User: The target is a SnoaL-like domain-containing protein from Xylariales: MSTMTTSTLLHDRLDSLYEVWQSLSPGSSSEDFKAFADFFSQDCTAWLLSMREHETPSIGRSGVIEGIQTAIQDSQIKARRVLKRFTDVTGSTISCEMQNSLTVHGKPLDPLYETAVVAFNDQGFITDFKLYSCRSAIVAIIQDVTGVGPYERHNECHKL

The starting minibinder is: GEESAEELVALLMKEEKNYSEALKQGMKRFFERAKGMSPAEYIRVLRFLLAFPDDAKRFLRRFA

Where do they meet?

Reply: Mainly along the target's N-terminal helical stretch and around its G124 and F125. Binder V45, F48 and F59 surround target L9, while binder D55, R58 and R62 form salt bridges with target R13, E19 and D12, respectively. Nothing here is measured; all structures and effects on binding are a model's predictions.

User: What does R44Q do? The arginine, in helix 3, only grazes target T6 and D122.

Reply: The predicted effect is neutral, so the starting design remains the parent. Glutamine brushes the same residues, suggesting that the charge adds little.

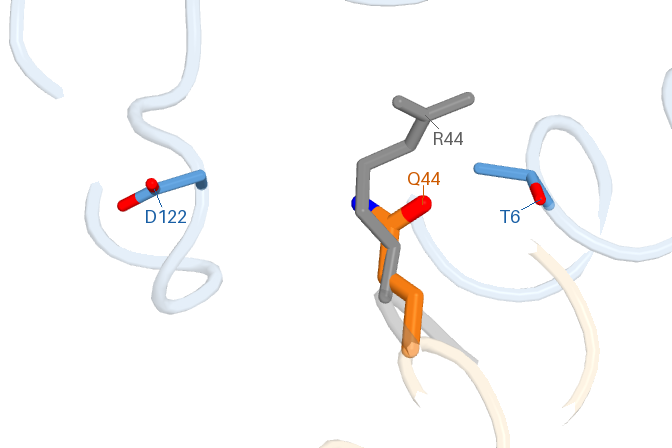
R44Q is shown with the old side chain in gray, the new one in orange, and target T6 and D122 in blue. In every panel, a dashed line is a polar contact in that particular model; the text goes by what most predictions agree on, which may be fewer bonds.

User: And M37L/V45T/F52Y? M37 rests on target T5, V45 on target T5 and L9, and F52 on target R13, G124 and F125.

Reply: The modelled interface deteriorates sharply. No reliable binding pose emerges, so contacts cannot explain the loss or single out a mutation.

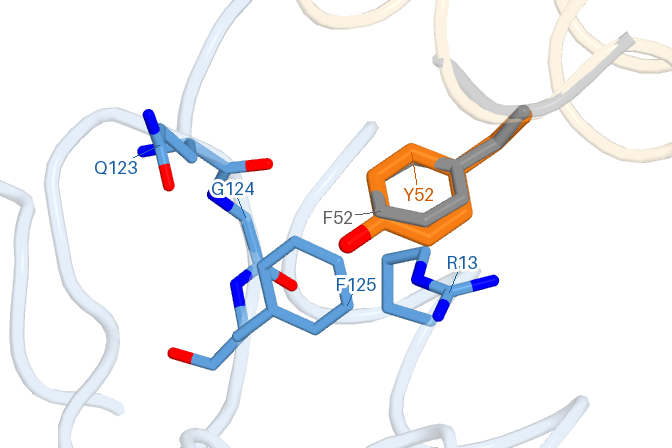
F52Y, overlaid on the parent's pose, with target R13, Q123, G124 and F125.

User: G36K/M37E/F52H changes the same two loop residues, plus G36, which has no stable target contact. What happens?

Reply: The predicted effect is strongly negative. The binder cannot be placed with confidence, possibly because two hydrophobic contact residues become more polar at once.

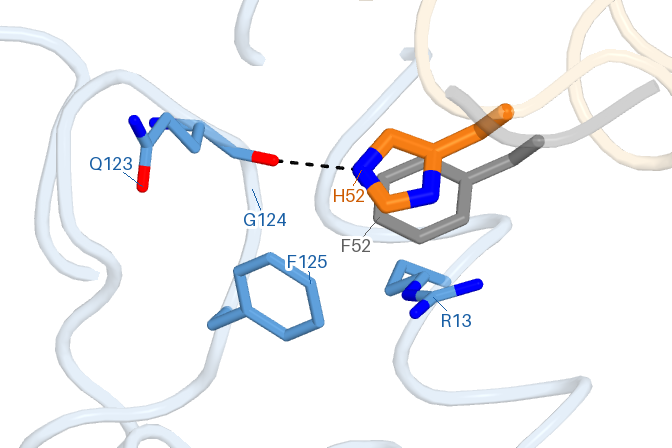
F52H beside target R13, Q123, G124 and F125.

User: What about V45T/F48L/A51K, all in helix 3? V45 touches target T5 and L9, F48 covers target L9, L10 and G124, and A51 has no steady partner.

Reply: The modelled interface improves, and this variant becomes the parent. T45 hydrogen-bonds to target T6, L48 and neighbouring L49 meet target L9, and K51 lies against target F125. The new hydrogen bond and redistributed packing may outweigh the lost ring, though no mutation is isolated.

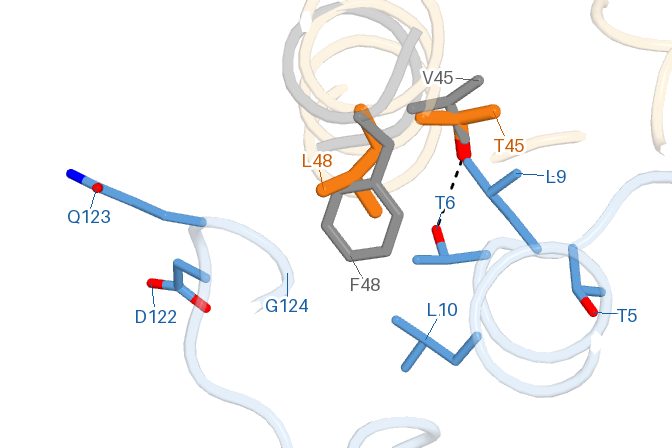
F48L and V45T among target T5, T6, L9, L10 and G124.

User: How does R33Y/F52W/R58N fare? R33 touches target M4, and F52 target R13 and G124. R58 hydrogen-bonds to the target's S16 and D12 backbone and pairs with its E19.

Reply: Here the predicted effect is negative. Y33 keeps target M4 and bonds to the target's M1 backbone, and W52 lies on target R13 and F125, but N58 hardly reaches target D12. Losing the arginine's polar network is a plausible cost.

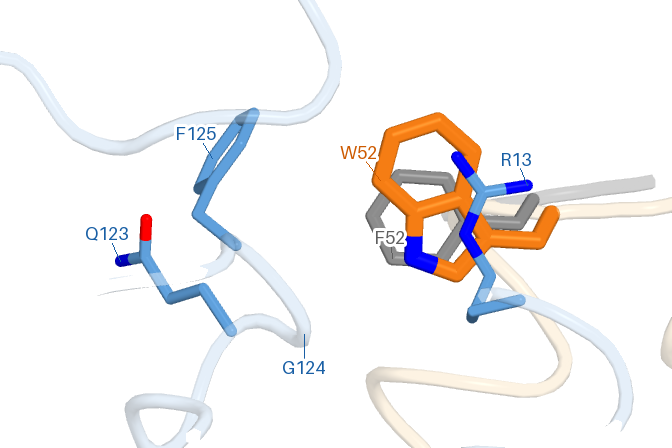
F52W with target R13, Q123, G124 and F125.

User: And D54K, in helix 4, where the aspartate makes no lasting target contact?

Reply: The predicted effect is positive, and K54 is carried forward. It forms a salt bridge with target E19, although binder E41 loses its hydrogen bond to the target's T6 backbone. A longer, positive side chain probably suits this acidic neighbour better.

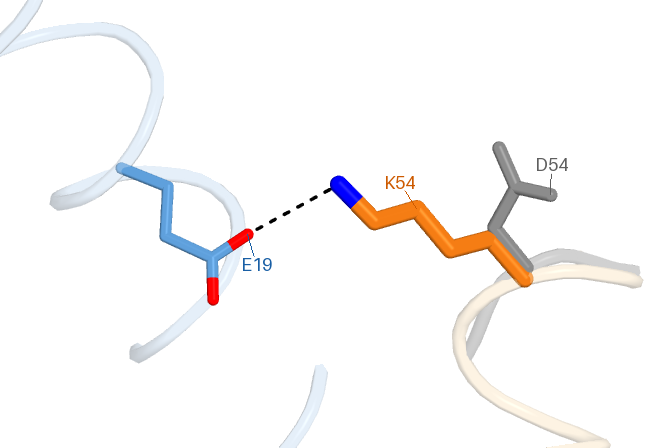
D54K beside target E19.

User: What of F30W/R44Q/D55E? F30 contacts target T5, and R44 target D122. D55 sits against target D12 and R13, with a salt bridge to the latter and a hydrogen bond to target S16.

Reply: The modelled interface improves, making this the new parent. W30 has no steady target contact, Q44 bonds to the target's D122 backbone, and E55 keeps the aspartate's partners. Binder K51 gains a hydrogen bond to target Q123, while binder R58 loses one to the target's D12 backbone. The new bonds to the target loop may help, but the credit belongs to the combination.

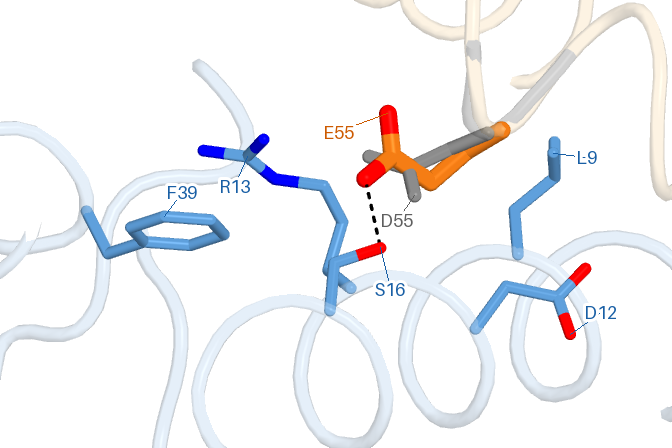
D55E with target L9, D12, R13, S16 and F39.

User: How about G36L/S38Y/K51Y? Of these, only K51 steadily engages the target, packing and hydrogen-bonding at its Q123.

Reply: This variant has a negative predicted effect. L36 and Y38 find no stable partners, and Y51 only skims target Q123. The lost lysine hydrogen bond is a likely contributor.

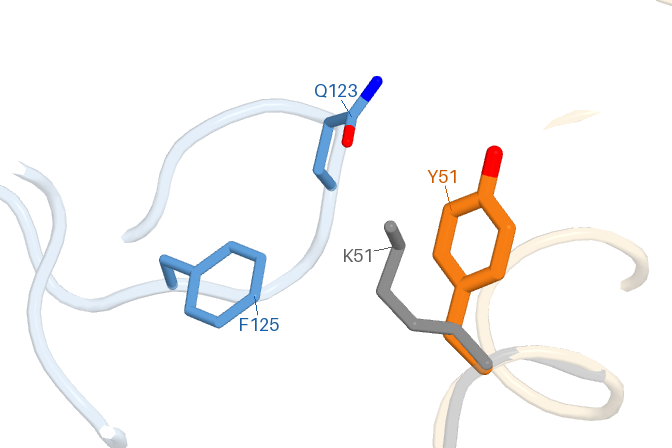
K51Y near target Q123 and F125.

User: And G36N/L48Q/E55V? G36 has no regular contact, L48 rests on target L9, and E55 engages target D12, R13 and S16.

Reply: The modelled interface deteriorates severely, leaving no trustworthy pose. Putting a polar amide beside leucine and removing the acid that pairs with target R13 could both hurt.

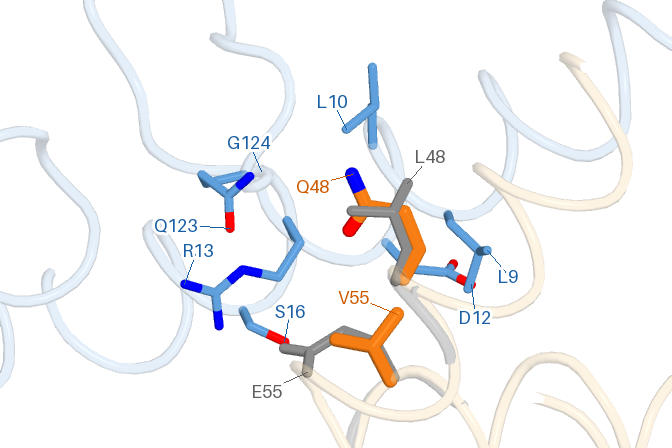
L48Q and E55V, overlaid on the parent's pose, with target L9, L10, D12, R13 and S16.

User: What does R33L do? In this parent, the helix 2 arginine has no consistent target contact.

Reply: Its predicted effect is positive, and it joins the parent. L33 packs against target M1 and M4. Binder W30 and M37 also settle onto that M4, with W30 hydrogen-bonding to its backbone. Leucine seems to complete a hydrophobic cluster around the methionine.

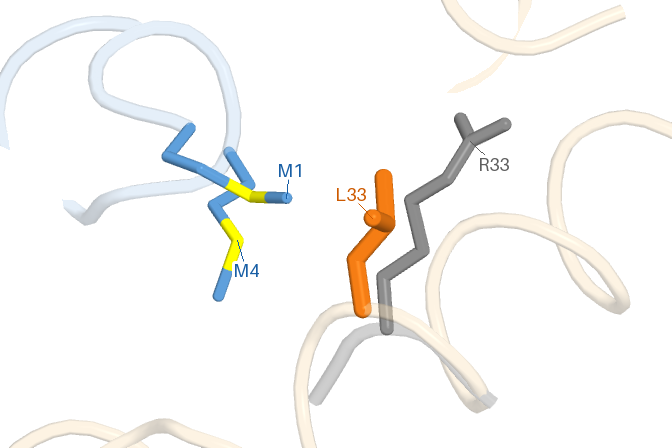
R33L with target M1 and M4.

User: And F63W? This helix 4 phenylalanine lies on target T3 and M4.

Reply: The modelled interface deteriorates. W63 still touches target M4, but binder L33 and M37 lose their packing there, and binder W30 its hydrogen bond. Binder E41 regains its bond to the target's T6 backbone, apparently too little compensation. The larger ring may crowd the cluster.

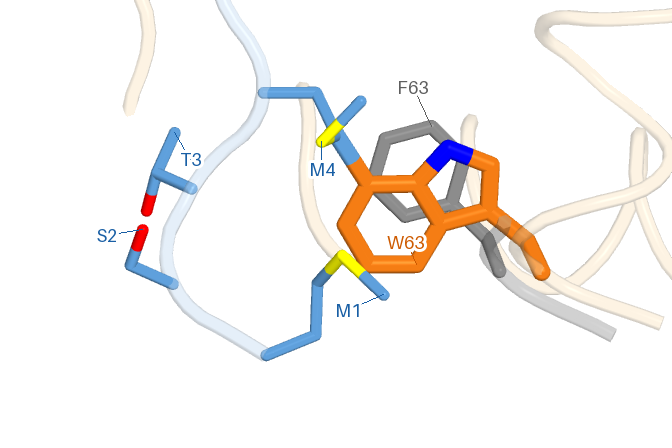
F63W beside target M1, S2, T3 and M4.

User: What about F52S/R58H/F59Y? F52 contacts target R13 and G124, R58 target D12 and E19, and F59 target M4, T8 and L9.

Reply: The predicted effect is heavily negative, with no dependable pose. Removing a ring, giving up a salt-bridging arginine and adding a hydroxyl to a largely hydrophobic contact could each contribute.

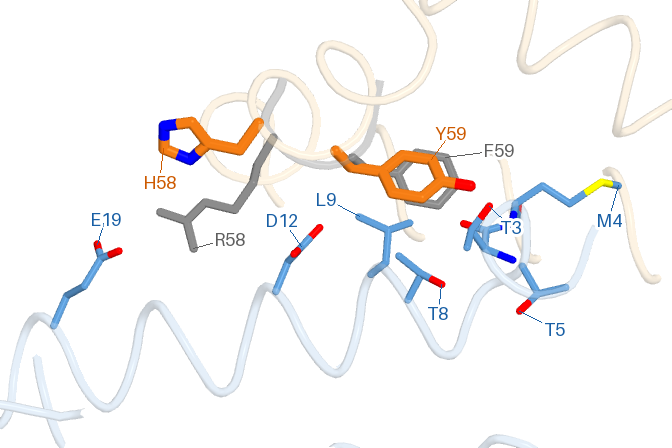
F59Y and R58H, overlaid on the parent's pose, with target M4, T8, L9, D12 and E19.

User: What does F52Y do alone, at that contact with target R13 and G124?

Reply: The modelled interface holds about level, and the parent stays. Y52 keeps both contacts and bonds to the target's Q123 backbone, while binder K51 trades its hydrogen bonds to that residue for packing. Gain and loss may cancel.

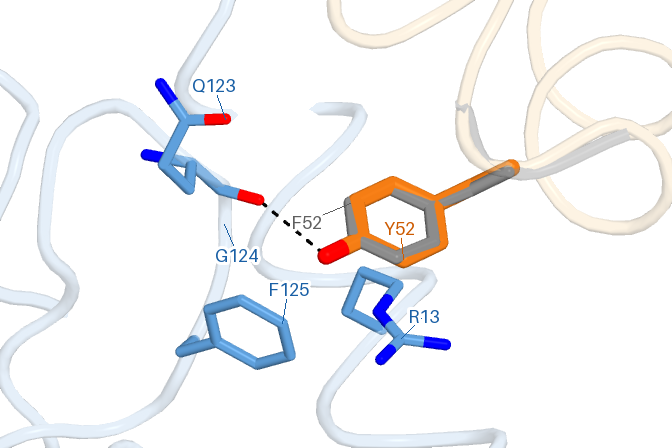
F52Y with target R13, Q123, G124 and F125.

User: And M37E/T45R/K54R? M37 packs against target M4, T45 bonds to target T6, and K54 pairs with target E19.

Reply: There is a large negative predicted effect. E37 merely grazes the target's N-terminus, R45 rests on target T5 without the threonine's hydrogen bond, and R54 makes no salt bridge. Binder W30 loses its bond and L33 its packing at target M4. Several anchors appear to weaken together, and keeping a positive charge at 54 does not guarantee the pairing.

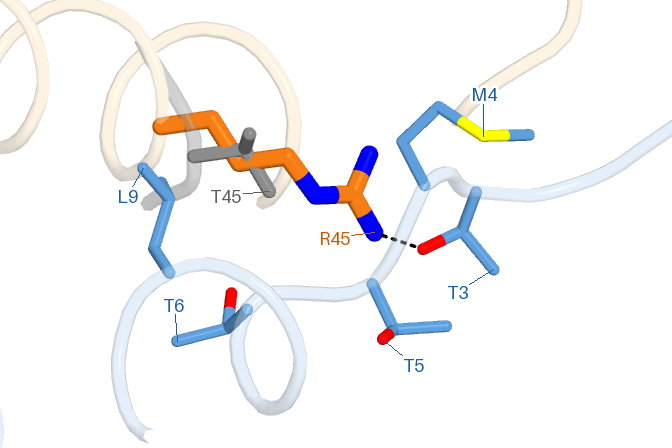
T45R among target T3, M4, T5, T6 and L9.

User: How about F31I, at a helix 2 position without steady target contact?

Reply: The predicted effect is neutral, and the parent keeps F31. Isoleucine also stays off the target, which probably explains the tolerance.

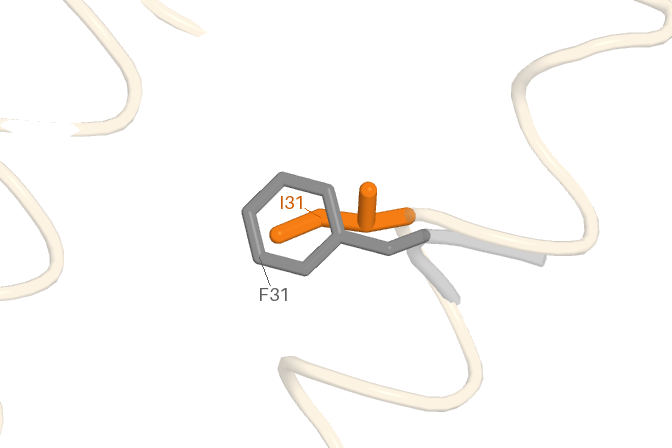
F31I, with no target residue near enough to draw.

User: And M37L alone, where methionine touches target M4?

Reply: The modelled interface is about as good as before, so M37 stays. Leucine preserves the contact, suggesting that either hydrophobic side chain serves. Each mutation in M37L/V45T/F52Y is thus tolerated in another setting, so that earlier loss seems to depend on the combination or its parent.

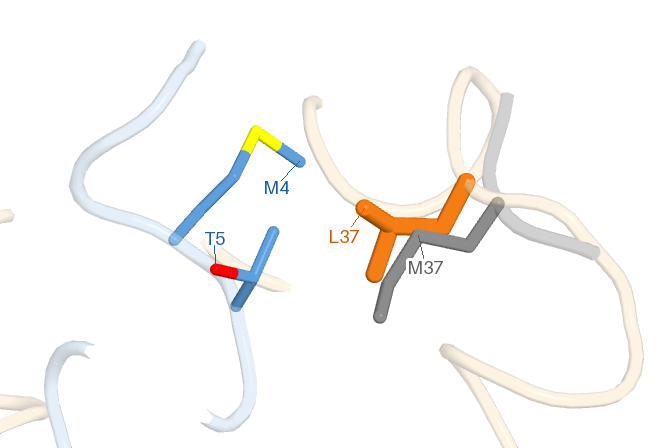
M37L beside target M4 and T5.

User: What does F63I do to the contact with target T3 and M4?

Reply: The modelled interface deteriorates greatly. I63 has no stable target contact, binder W30 loses its bond to target M4, and binder E41 and R62 lose packing on target T5 and T8. With tryptophan also unfavorable, phenylalanine's size and flat shape seem to matter more than hydrophobicity alone.

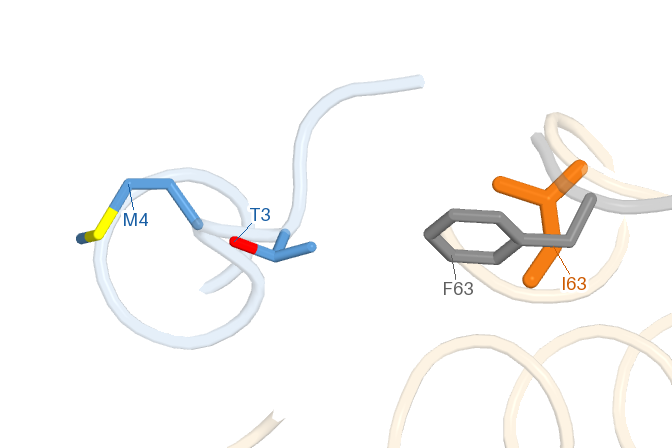
F63I with target T3 and M4.

User: Which design is best overall?

Reply: The one carrying F30W/R33L/R44Q/V45T/F48L/A51K/D54K/D55E. Its modelled interface is confidently predicted and improves greatly on the start: GEESAEELVALLMKEEKNYSEALKQGMKRWFELAKGMSPAEYIQTLRLLLKFPKEAKRFLRRFA

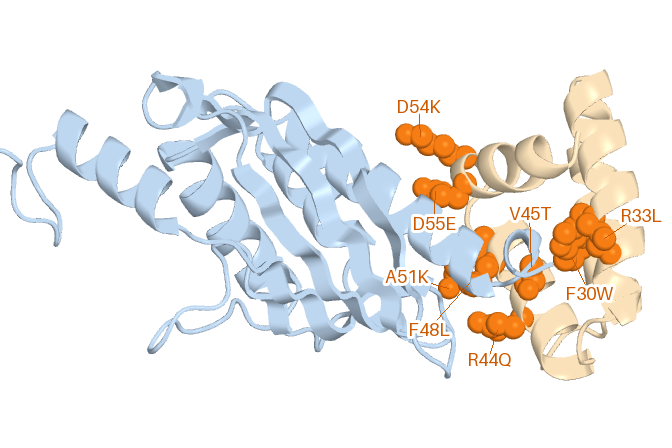
The whole final complex, with the target pale blue, the binder pale orange and the changed side chains as orange spheres.

User: What does this target want from a binder?

Reply: The predictions favor a hydrophobic cluster around target M4, made of binder W30, L33, F59, F63 and methionine or leucine at 37, with binder L49 and F59 covering target L9. At 52, phenylalanine or tyrosine suits target R13 and G124.

Along the target helix, they favor complementary charges: binder K54 and R58 for target E19, E55 for target R13, and R62 for target D12. Binder Q44, T45 and K51 add hydrogen bonds to target D122, T6 and Q123, though their benefit appears only in combinations.

The clearest thing to avoid is replacing F63 with a bulkier ring or a branched aliphatic side chain. Less certainly, because those mutations come in groups, the predictions disfavor an acid at 37, polar replacements such as Q48, H52 or S52, and removing the charges at 51, 55 or 58.